The target is the probable transcriptional regulatory protein YedW, possibly just one domain of it.

Target sequence: MIVIKTRQPDPELEQKIRMLLEREHIEAEQISIDSWEKLVLPGLTLDGMTHEVSCNGRKVSLTRLEFDLLLMLASHEGQIFSKEELFRAVWGQNCDDTLKVVANTVSNLRKKLAGCGSLIRTTHGGYAFVSQKENDPA

The site is mostly helical surface, bordered by strands and loops, and the binder is an antibody Fv.

Starting design: VH: QVQLQESGPGLVKPSETLSLTCTVSGFWMFGSFLHWVRQAPGKGLEWLGVIYNFRRAGYNTPFTSRLTISVDTSKNQFSLKLSSVTAADTAVYYCARLEGGSIFHWGQGTLVTVSS VL: EIVLTQSPDFQSVTPKEKVTITCRASQSVGNKLHWYQQKPDQSPKLLIKHASTLASGIPSRFSGSGSGTDFTLTINSLEAEDAATYYCQQLSFFSSTFGQGTKLEIK

The two are predicted to dock like this:
């Protein structure tokens, strides 16, 4: 059995490895190509397994709710989420007043993220995550 | 390439639990919204539920007491369990992933028949 | 809960004619409205995404329009292969709703 771990799914690498094994006539009983449960963006890393967050190489300590909120936003770059949508996703199915709780959590999250806090954008209709591109000023 | 494939028994007896799996690839499962939809023969499409963050589920109201959706990241699978089935639960079952917050990538569908 | 109501439920149409199918949502869905085609014994096939964007590989005779609550699927110059059932879909992060379907037959 051959086990290969990558940070993300990489079908080009997987295909190259399978082609190499076939070319060399190497039979494997089982080939497993695993991906780590990490979201890696410019300047920001979220680990879904450990719940660790890194901003520009610095570890950031978040509550579980803050991590879940960041995960929802960062996993869907450019997507505008209403406060109600974020409340439902992070706090559950209850249909209560969501304005105060979500806004407070976003404020605390931005503070803890420091330099990465600006990646969470307030927009008309809610909040969105916008990662920095290689050529954008910091 | 995003891929979803349903699998499970094609025949289930009344009063038993229908259990299906969806095997996935080509996307980060942890951050995904993963859905189940069904279509009874000759009927329209019916949304069943969603799971996200491996632990938060939303179910269509008629199914809240009978439906459980779960995830197994070690196998790249998410699953549906529907308890106490009747002939009315005979349908083609689809798994789907929400892409870009707006559209589904669908599996191929699998027929499950509930019959004695 | 969002309800989608399609009109008509059924339509019999002569080839090469223009066909219009409507979908009305009980509350605004923005542009998160999609159209599917389903032929007998086949899986649903995406035609239009985000109200008006043609899906990959779909003939240009299909088009979609609308936003908010009122949406239209148009088939310009109907062909025999377009005989199918058509569904609108509202889709959010936490739920989805389908219209009841419009069955389209060729005279």
């Amino acid at each position: 059995m051959i086990v290969i771990k990558t940070r993300q799914p990489d079908p080009e690498l997987e295909q190259k490895i399978r082609m190499l094994l076939e070319r060399e006539h190497i039979e494997a009983e089982q080939i497993s190509i695993d991906s780590w449960e990490k979201l890696v963006l410019p300047g920001l890393t979220l680990d879904g397994m450990t719940h660790e967050v890194s901003c520009n190489g610095r570890k950031v300590s978040l509550t579980r709710l803050e991590f879940d909120l960041l995960l929802m936003l960062a996993s869907h770059e450019g997507q505008i989420f209403s406060k109600e949508e974020l409340f439902r996703a992070v706090w559950g199915q209850n249909c209560d007043d969501t304005l105060k709780v979500v806004a407070n959590t976003v404020s605390n999250l931005r503070k803890k993220l420091a330099g990465c806090g600006s990646l969470i954008r307030t927009t008309h209709g809610g909040y969105a995550f916008v990662s920095q591109k290689e050529n954008d000023p910091a | 390439q995003v891929q979803l494939q349903e699998s499970g028994p094609g025949l289930v007896k009344p009063s038993e639990t229908l259990s299906l799996t969806c095997t996935v690839s080509g996307f980060w499962m942890f951050g995904s919204f993963l859905h189940w939809v069904r279509q009874a023969p000759g009927k329209g499409l019916e949304w069943l539920g969603v799971i996200y963050n491996f632990r938060r589920a939303g179910y269509n109201t008629p199914f809240t007491s009978r439906l459980t959706i779960s995830v197994d990241t070690s196998k790249n699978q998410f699953s549906l369990k529907l308890s106490s089935v009747t002939a009315a639960d005979t349908a083609v079952y689809y798994c789907a992933r929400l892409e870009g917050g707006s559209i589904f990538h669908w599996g191929q569908g699998t027929l499950v028949t509930v019959s004695s | 809960e969002i309800v989608l109501t399609q009109s008509p439920d059924f339509q019999s149409v002569t080839p090469k004619e223009k066909v219009t199918i409507t979908c009305r949502a009980s509350q605004s869905v923005g542009n998160k409205l999609h159209w599917y085609q389903q032929k007998p014994d086949q899986s649903p096939k995406l035609l239009i995404k985000h109200a008006s964007t043609l899906a990959s590989g779909i003939p240009s005779r299909f088009s979609g329009s609308g936003s908010g609550t009122d949406f239209t699927l148009t088939i310009n110059s109907l062909e025999a292969e377009d005989a199918a059932t058509y569904y609108c879909q509202q889709l959010s992060f936490f739920s989805s709703t389908f219209g009841q379907g419009t069955k389209l037959e060729i005279k």

On the target, nonpolar Leu71, Met72, Ala89 and Val90 lie among charged residues such as Asp68, Glu85 and Arg88. The site also takes in Trp36 through Leu39 and the loop residues His76, Gln79 and Phe81. Numbering runs sequentially along each chain and follows no antibody scheme.

All structures here are modeled, and every verdict on binding is a prediction from a computed score, with nothing measured. Each variant is made from, and compared with, the best design so far, called the template.

## Variant 1

Q: What does heavy-chain p.Asn53Trp do in CDR-H2?

A: It scores level with the template. Asparagine only grazes target Asp68 and Leu71, whereas tryptophan lies against both, plus Met72, Ala89 and Val90. However, the binder shifts and heavy-chain Tyr52 loses its hydrogen bond to the target Arg88 backbone, which may cancel the gain.

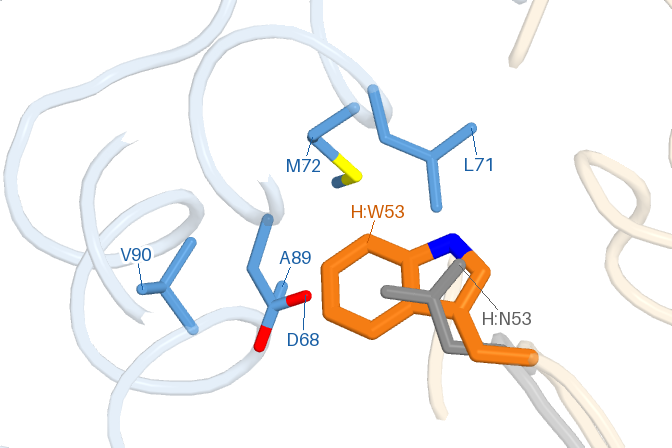
Heavy-chain p.Asn53Trp, with the old side chain gray, the new one orange, and target residues including Asp68, Leu71 and Met72 blue. The close-ups each come from a single predicted structure, whose polar contacts are dashed; a bond that most other predictions lack is treated as absent in the text.

## Variant 2

Q: How does heavy-chain p.Trp28Glu fare in CDR-H1?

A: It scores far below the template. Tryptophan rests on target Lys38, Leu39, Leu71 and Ser75, and with glutamate the binder cannot be placed reliably. A smaller, charged side chain probably cannot replace that broad nonpolar surface.

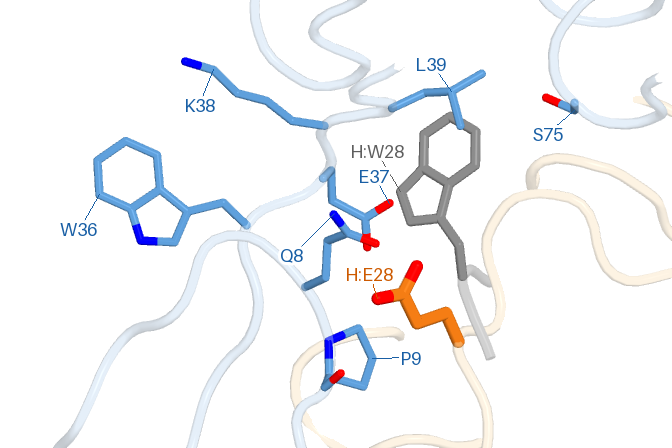
Heavy-chain p.Trp28Glu, laid onto the template's pose, near target Lys38, Leu39 and Ser75.

## Variant 3

Q: What follows from light-chain p.Phe94Thr in CDR-L3?

A: The variant is superior by the score and becomes the template. Phenylalanine meets target Glu85, Arg88 and Ala89, while threonine keeps only Ala89. As the binder moves, heavy-chain Asn53 settles on target Leu71 and Met72, though heavy-chain Trp28 and Phe30 give up some packing. A small polar residue may suit this charged edge better than a bulky ring.

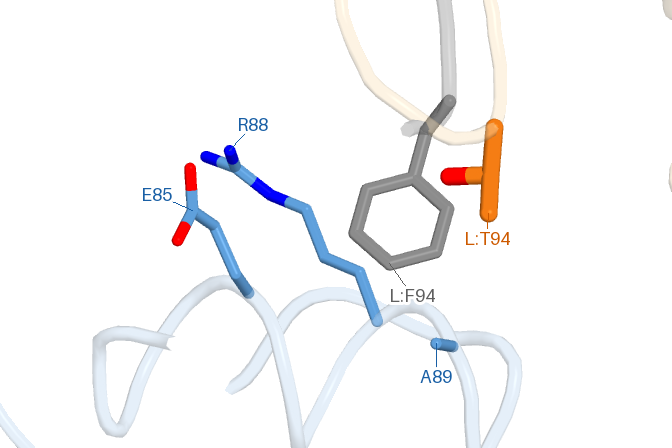
Light-chain p.Phe94Thr beside target Glu85, Arg88 and Ala89.

## Variant 4

Q: What happens with heavy-chain p.Phe33Gln/p.Asn53Tyr/p.Arg56Lys?

A: The score falls far below the template's, and no dependable pose emerges. In the template, heavy-chain Phe33 touches target Met72 and His76, and heavy-chain Asn53 touches target Leu71 and Met72. Heavy-chain Arg56 forms a salt bridge with target Asp68 and hydrogen bonds to the Ala89 and Val90 backbone. Disturbing any of these could explain the drop.

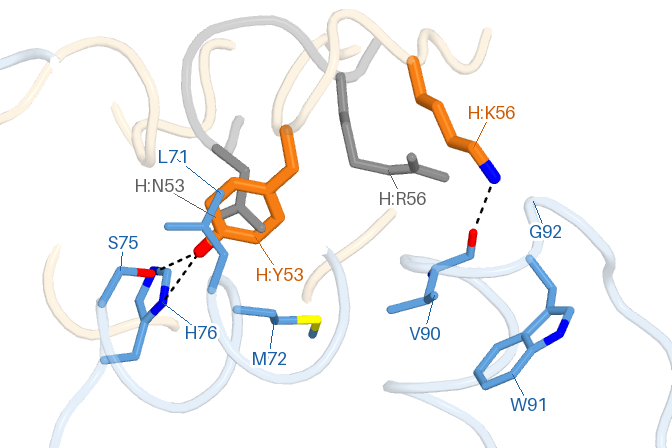
Heavy-chain p.Asn53Tyr/p.Arg56Lys with target Leu71, Met72, Val90 and Trp91.

## Variant 5

Q: How does CDR-H2 respond to heavy-chain p.Tyr52Thr/p.Arg55His/p.Arg56Leu?

A: This variant is far inferior by the score, and its placement is uncertain. Threonine removes a ring that lies on target Met72 and Ala89, and leucine cannot supply arginine's charge or side-chain hydrogen bonds. Heavy-chain Arg55 has no stable partner in the template, so the other two substitutions seem the likelier causes.

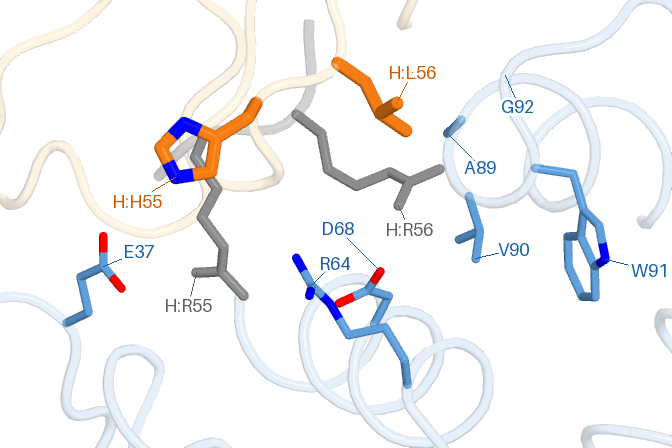
Heavy-chain p.Arg55His/p.Arg56Leu near target Arg64, Asp68, Ala89 and Val90.

## Variant 6

Q: Where does heavy-chain p.Tyr52Gln/p.Phe54Val/p.Gly100Asp rank?

A: It scores far below the template and yields no trustworthy pose. Two heavy-chain rings go at once: Tyr52 from target Met72 and Ala89, and Phe54 from target Glu37 and Leu71. Aspartate also adds charge where CDR-H3 brushes target Gln79. These effects cannot be separated.

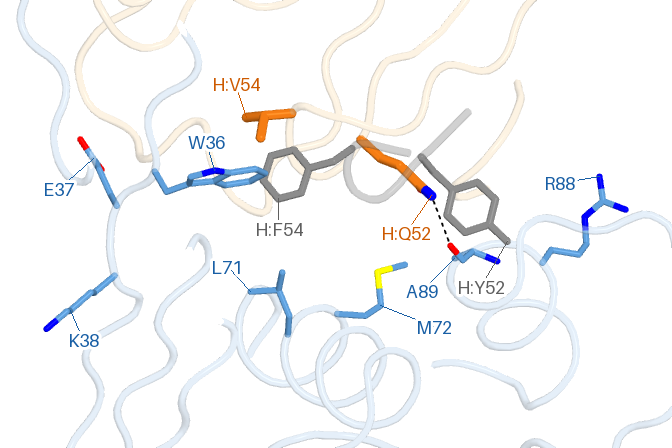
Heavy-chain p.Tyr52Gln/p.Phe54Val with target Glu37, Leu71, Met72 and Ala89.

## Variant 7

Q: What does heavy-chain p.Arg56Tyr do alone?

A: By the score it is far inferior, and the complex cannot be modeled with confidence. Arginine reaches both target Asp68 and the backbone of Ala89 and Val90. A rigid, neutral ring is probably a poor match for oxygens that suit a flexible, positive hydrogen-bond donor.

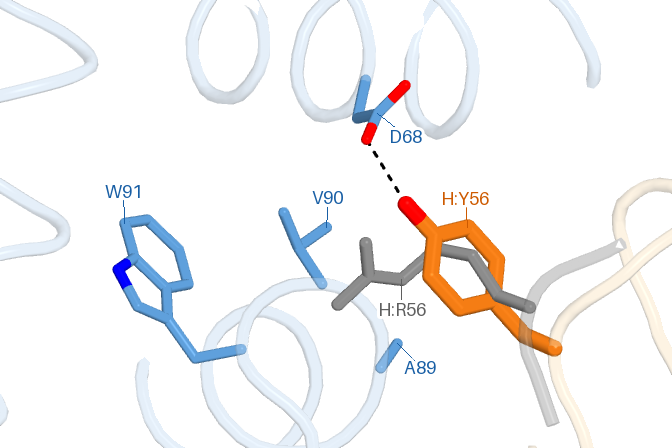
Heavy-chain p.Arg56Tyr beside target Asp68, Ala89, Val90 and Trp91.

## Variant 8

Q: What comes of heavy-chain p.Phe30Gly/p.Gly31Tyr with light-chain p.Phe93Arg?

A: The combination scores far below the template, with no reliable placement. In the template, heavy-chain Phe30 only skims target Trp36 and Ser75, the heavy-chain Gly31 backbone hydrogen-bonds to target His76, and light-chain Phe93 covers target Gln79, Phe81 and Glu85. Crowding by the tyrosine and loss of the light-chain ring are both plausible causes.

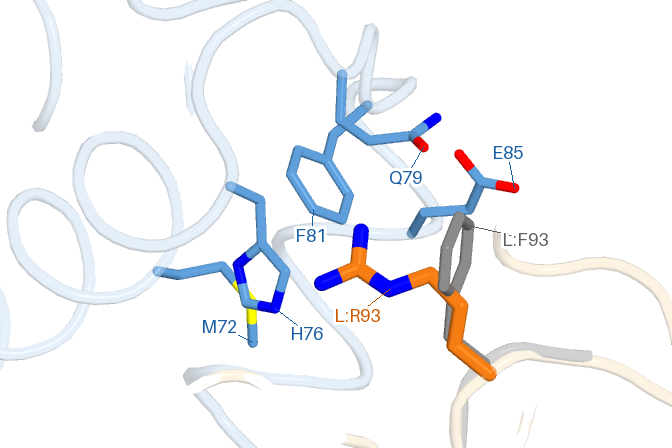
Light-chain p.Phe93Arg, laid onto the template's pose, near target Gln79, Phe81 and Glu85.

## Variant 9

Q: How does heavy-chain p.Tyr52Trp/p.Asn53Phe/p.Phe54Ala compare?

A: It scores far above the template and takes its place. Heavy-chain Phe53 keeps asparagine's contacts with target Leu71 and Met72 and adds Asp68, Ala89 and Val90. Heavy-chain Trp52 leaves target Met72 but retains the packing and backbone hydrogen bond at Ala89, while heavy-chain Ala54 lets go of target Glu37 and Leu71.

The binder repositions, so that heavy-chain Trp28 hydrogen-bonds to the target Trp36 backbone and meets Glu37 and Lys38. Heavy-chain Arg56 loses its salt bridge. Fuller burial of the nonpolar patch probably helps, but no substitution can be credited alone.

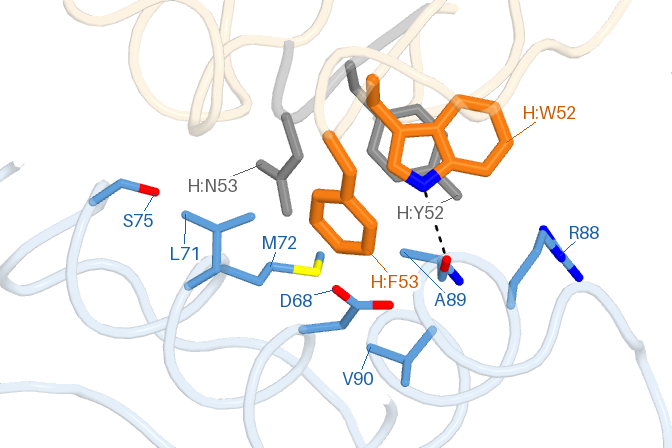
Heavy-chain p.Tyr52Trp/p.Asn53Phe with target Asp68, Leu71, Met72, Ala89 and Val90.

## Variant 10

Q: What about heavy-chain p.Trp28Arg/p.Gly101Leu with light-chain p.Phe93Trp?

A: The result is inferior by the score. Heavy-chain Trp28 spans target Trp36 through Leu39, Gly48, Leu71 and Ser75, but arginine keeps only Leu39, and heavy-chain Phe30 moves onto part of the vacated surface. The new leucine makes scant contact, while light-chain Trp93 adds target Met72 and His76. The lost heavy-chain packing may outweigh those additions.

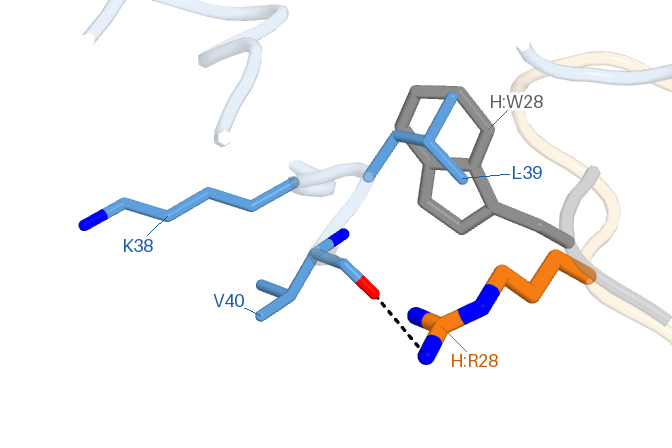
Heavy-chain p.Trp28Arg near target Lys38, Leu39 and Val40, with the template laid onto the new pose.

## Variant 11

Q: What results from heavy-chain p.Trp52Tyr/p.Phe53Asn with light-chain p.Phe93Trp?

A: This set scores below the template. Tyrosine holds target Ala89 as tryptophan does, but asparagine retains only Leu71 from phenylalanine's patch, making it the likeliest cost. Light-chain Trp93 gains a hydrogen bond to target Glu85 and heavy-chain Arg56 regains its salt bridge, yet these polar contacts apparently do not compensate.

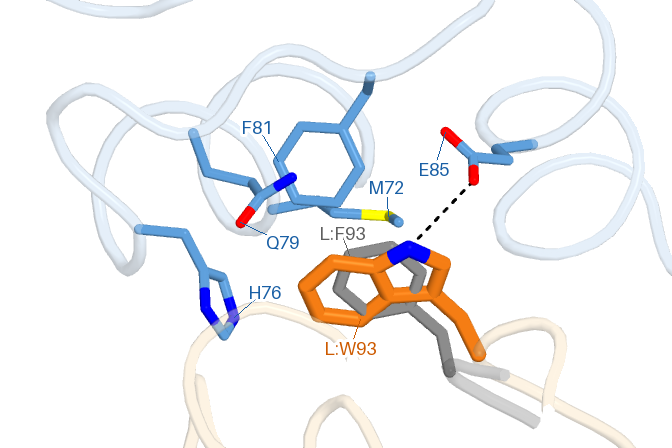
Light-chain p.Phe93Trp beside target His76, Gln79, Phe81 and Glu85.

## Variant 12

Q: What is the effect of heavy-chain p.Gly31Thr/p.Phe53Tyr/p.Gly100Leu?

A: The variant is far inferior by the score. Threonine trades glycine's hydrogen bond to target His76 for contact with Leu71 and Ser75. Tyrosine hydrogen-bonds to the target Asp68 and Met72 backbone but leaves Ala89 and Val90, and leucine hardly reaches Gln79. Heavy-chain Trp28 also loses target Trp36 and Ser75, suggesting that added bulk or the hydroxyl pushes the binder out of position.

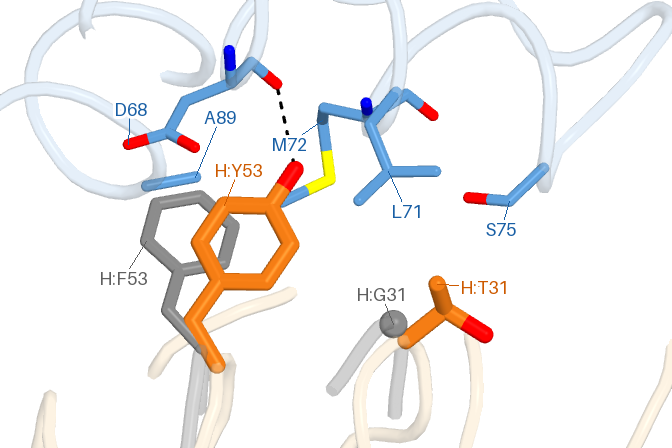
Heavy-chain p.Gly31Thr/p.Phe53Tyr near target Asp68, Leu71, Met72 and Ser75, with the template laid onto the new pose.

## Variant 13

Q: How does heavy-chain p.Phe53Leu fare?

A: It roughly ties with the template, which stays. Leucine still covers target Asp68, Leu71 and Met72, though it falls short of Ala89 and Val90. Nonpolar character therefore seems to matter more here than an aromatic ring.

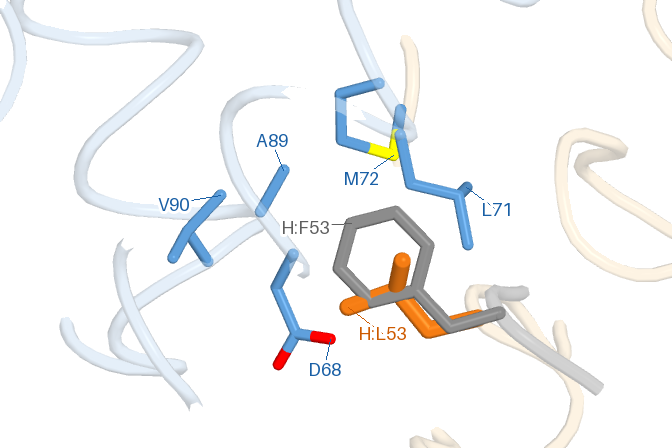
Heavy-chain p.Phe53Leu with target Asp68, Leu71, Met72, Ala89 and Val90.

## Variant 14

Q: What does heavy-chain p.Trp28Arg do by itself?

A: It scores far below the template. Tryptophan's broad packing and hydrogen bond give way to faint contact with target Lys38 and Leu39. The binder shifts, taking heavy-chain Phe53 off target Ala89. Since glutamate also fares badly here, the missing ring probably matters more than the sign of the charge.

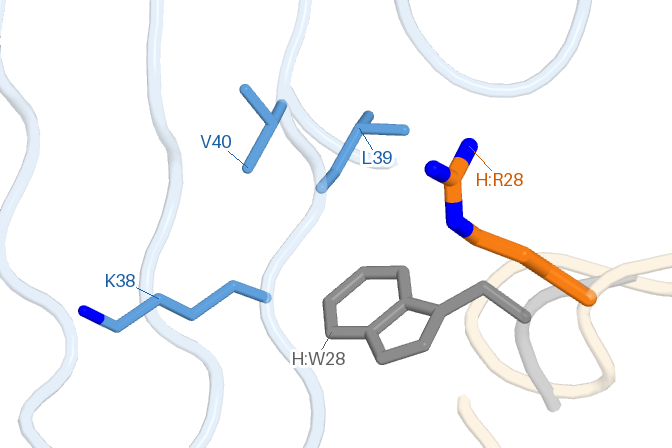
Heavy-chain p.Trp28Arg beside target Lys38, Leu39 and Val40, with the template laid onto the new pose.

## Variant 15

Q: Where does heavy-chain p.Phe30Tyr, in CDR-H1, rank?

A: It is inferior by the score. Both rings meet target Gly48 and Met49, but tyrosine loses Trp36. Its hydroxyl makes no hydrogen bond to the target and may be awkward to accommodate among these nonpolar loop residues.

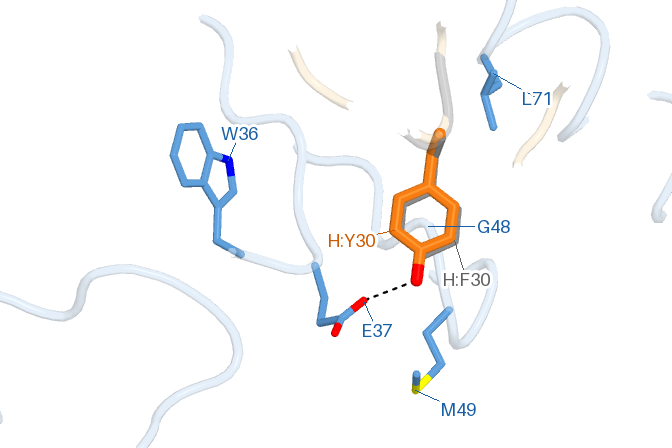
Heavy-chain p.Phe30Tyr near target Trp36, Gly48 and Met49.

## Variant 16

Q: What happens with heavy-chain p.Met29Leu/p.Phe30Ile/p.Phe53Asn?

A: Together they score below the template. Neither residue at heavy-chain position 29 engages the target steadily. Isoleucine keeps target Gly48 and Met49 but misses Trp36, and asparagine again holds only Leu71. Reduced packing at either position could be responsible, and the returning heavy-chain Arg56 salt bridge does not make up for it.

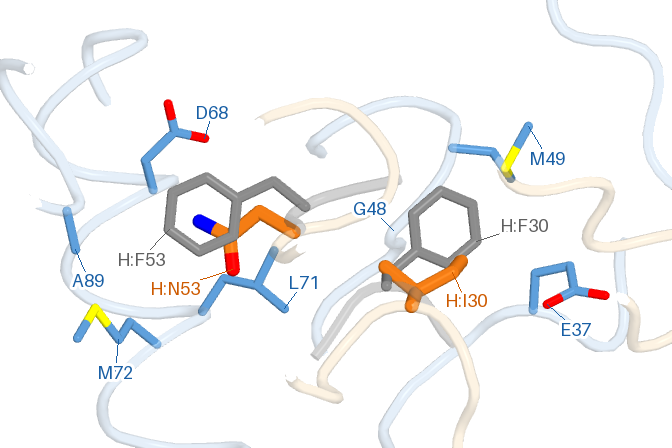
Heavy-chain p.Phe30Ile/p.Phe53Asn with target Gly48, Met49, Leu71 and Met72.

## Variant 17

Q: How does heavy-chain p.Phe33Trp/p.Arg56Lys/p.Gly100Ser compare?

A: The score is essentially unchanged, so the template stays. Tryptophan keeps target Met72 and His76 and adds Ala89. Lysine preserves the hydrogen bond to the target Val90 backbone but drops the one to Ala89, and serine forfeits only glancing contacts. Lysine thus appears acceptable in this setting, although gains and losses may offset each other.

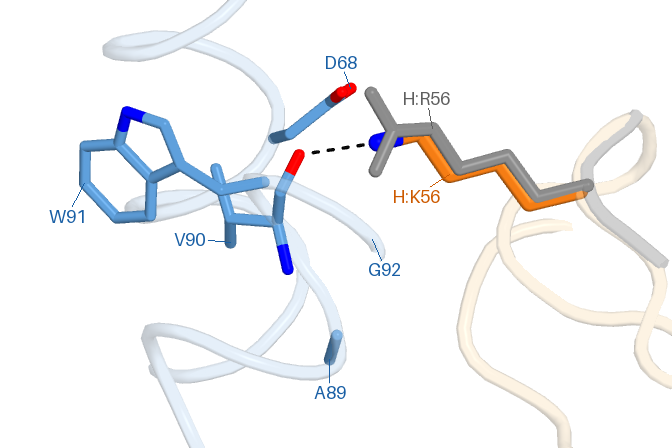
Heavy-chain p.Arg56Lys beside target Asp68, Ala89 and Val90.

## The overall picture

Variant 9 is the best design and scores far above the start. It carries light-chain p.Phe94Thr and heavy-chain p.Tyr52Trp/p.Asn53Phe/p.Phe54Ala.

Final design: VH: QVQLQESGPGLVKPSETLSLTCTVSGFWMFGSFLHWVRQAPGKGLEWLGVIWFARRAGYNTPFTSRLTISVDTSKNQFSLKLSSVTAADTAVYYCARLEGGSIFHWGQGTLVTVSS VL: EIVLTQSPDFQSVTPKEKVTITCRASQSVGNKLHWYQQKPDQSPKLLIKHASTLASGIPSRFSGSGSGTDFTLTINSLEAEDAATYYCQQLSFTSSTFGQGTKLEIK

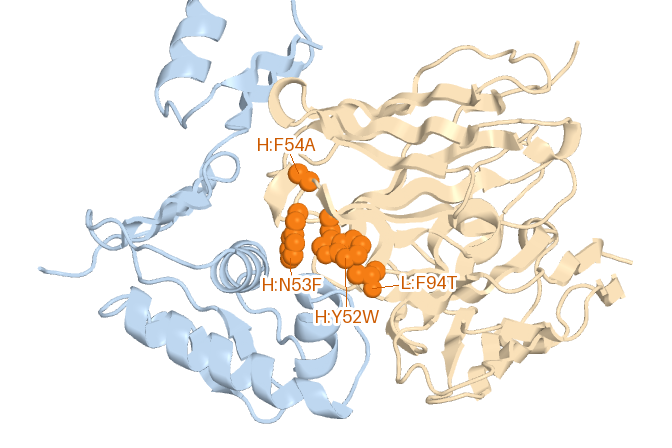
The whole final complex, with the target pale blue, the binder pale orange and side chains that differ from the start as orange spheres.

The predictions favor an interface carried by nonpolar residues of CDR-H1 and CDR-H2. On the heavy chain, they favor tryptophan at 28 against target Trp36 through Leu39, phenylalanine at 30 against target Trp36, Gly48 and Met49, and phenylalanine or leucine at 53 over target Leu71 and Met72. Heavy-chain position 56 appears to need a flexible, positive donor for the target backbone near Val90. At light-chain position 94, threonine is preferred to phenylalanine.

Less certainly, because these positions change only in combinations, the predictions favor aromatic rings at heavy-chain 33 and 52 and light-chain 93, with glycine at heavy-chain 31 and room for alanine at heavy-chain 54.

The heavy-chain choices to avoid for predicted binding are a charged residue at 28, tyrosine at 30 or 56, and probably asparagine or tyrosine at 53.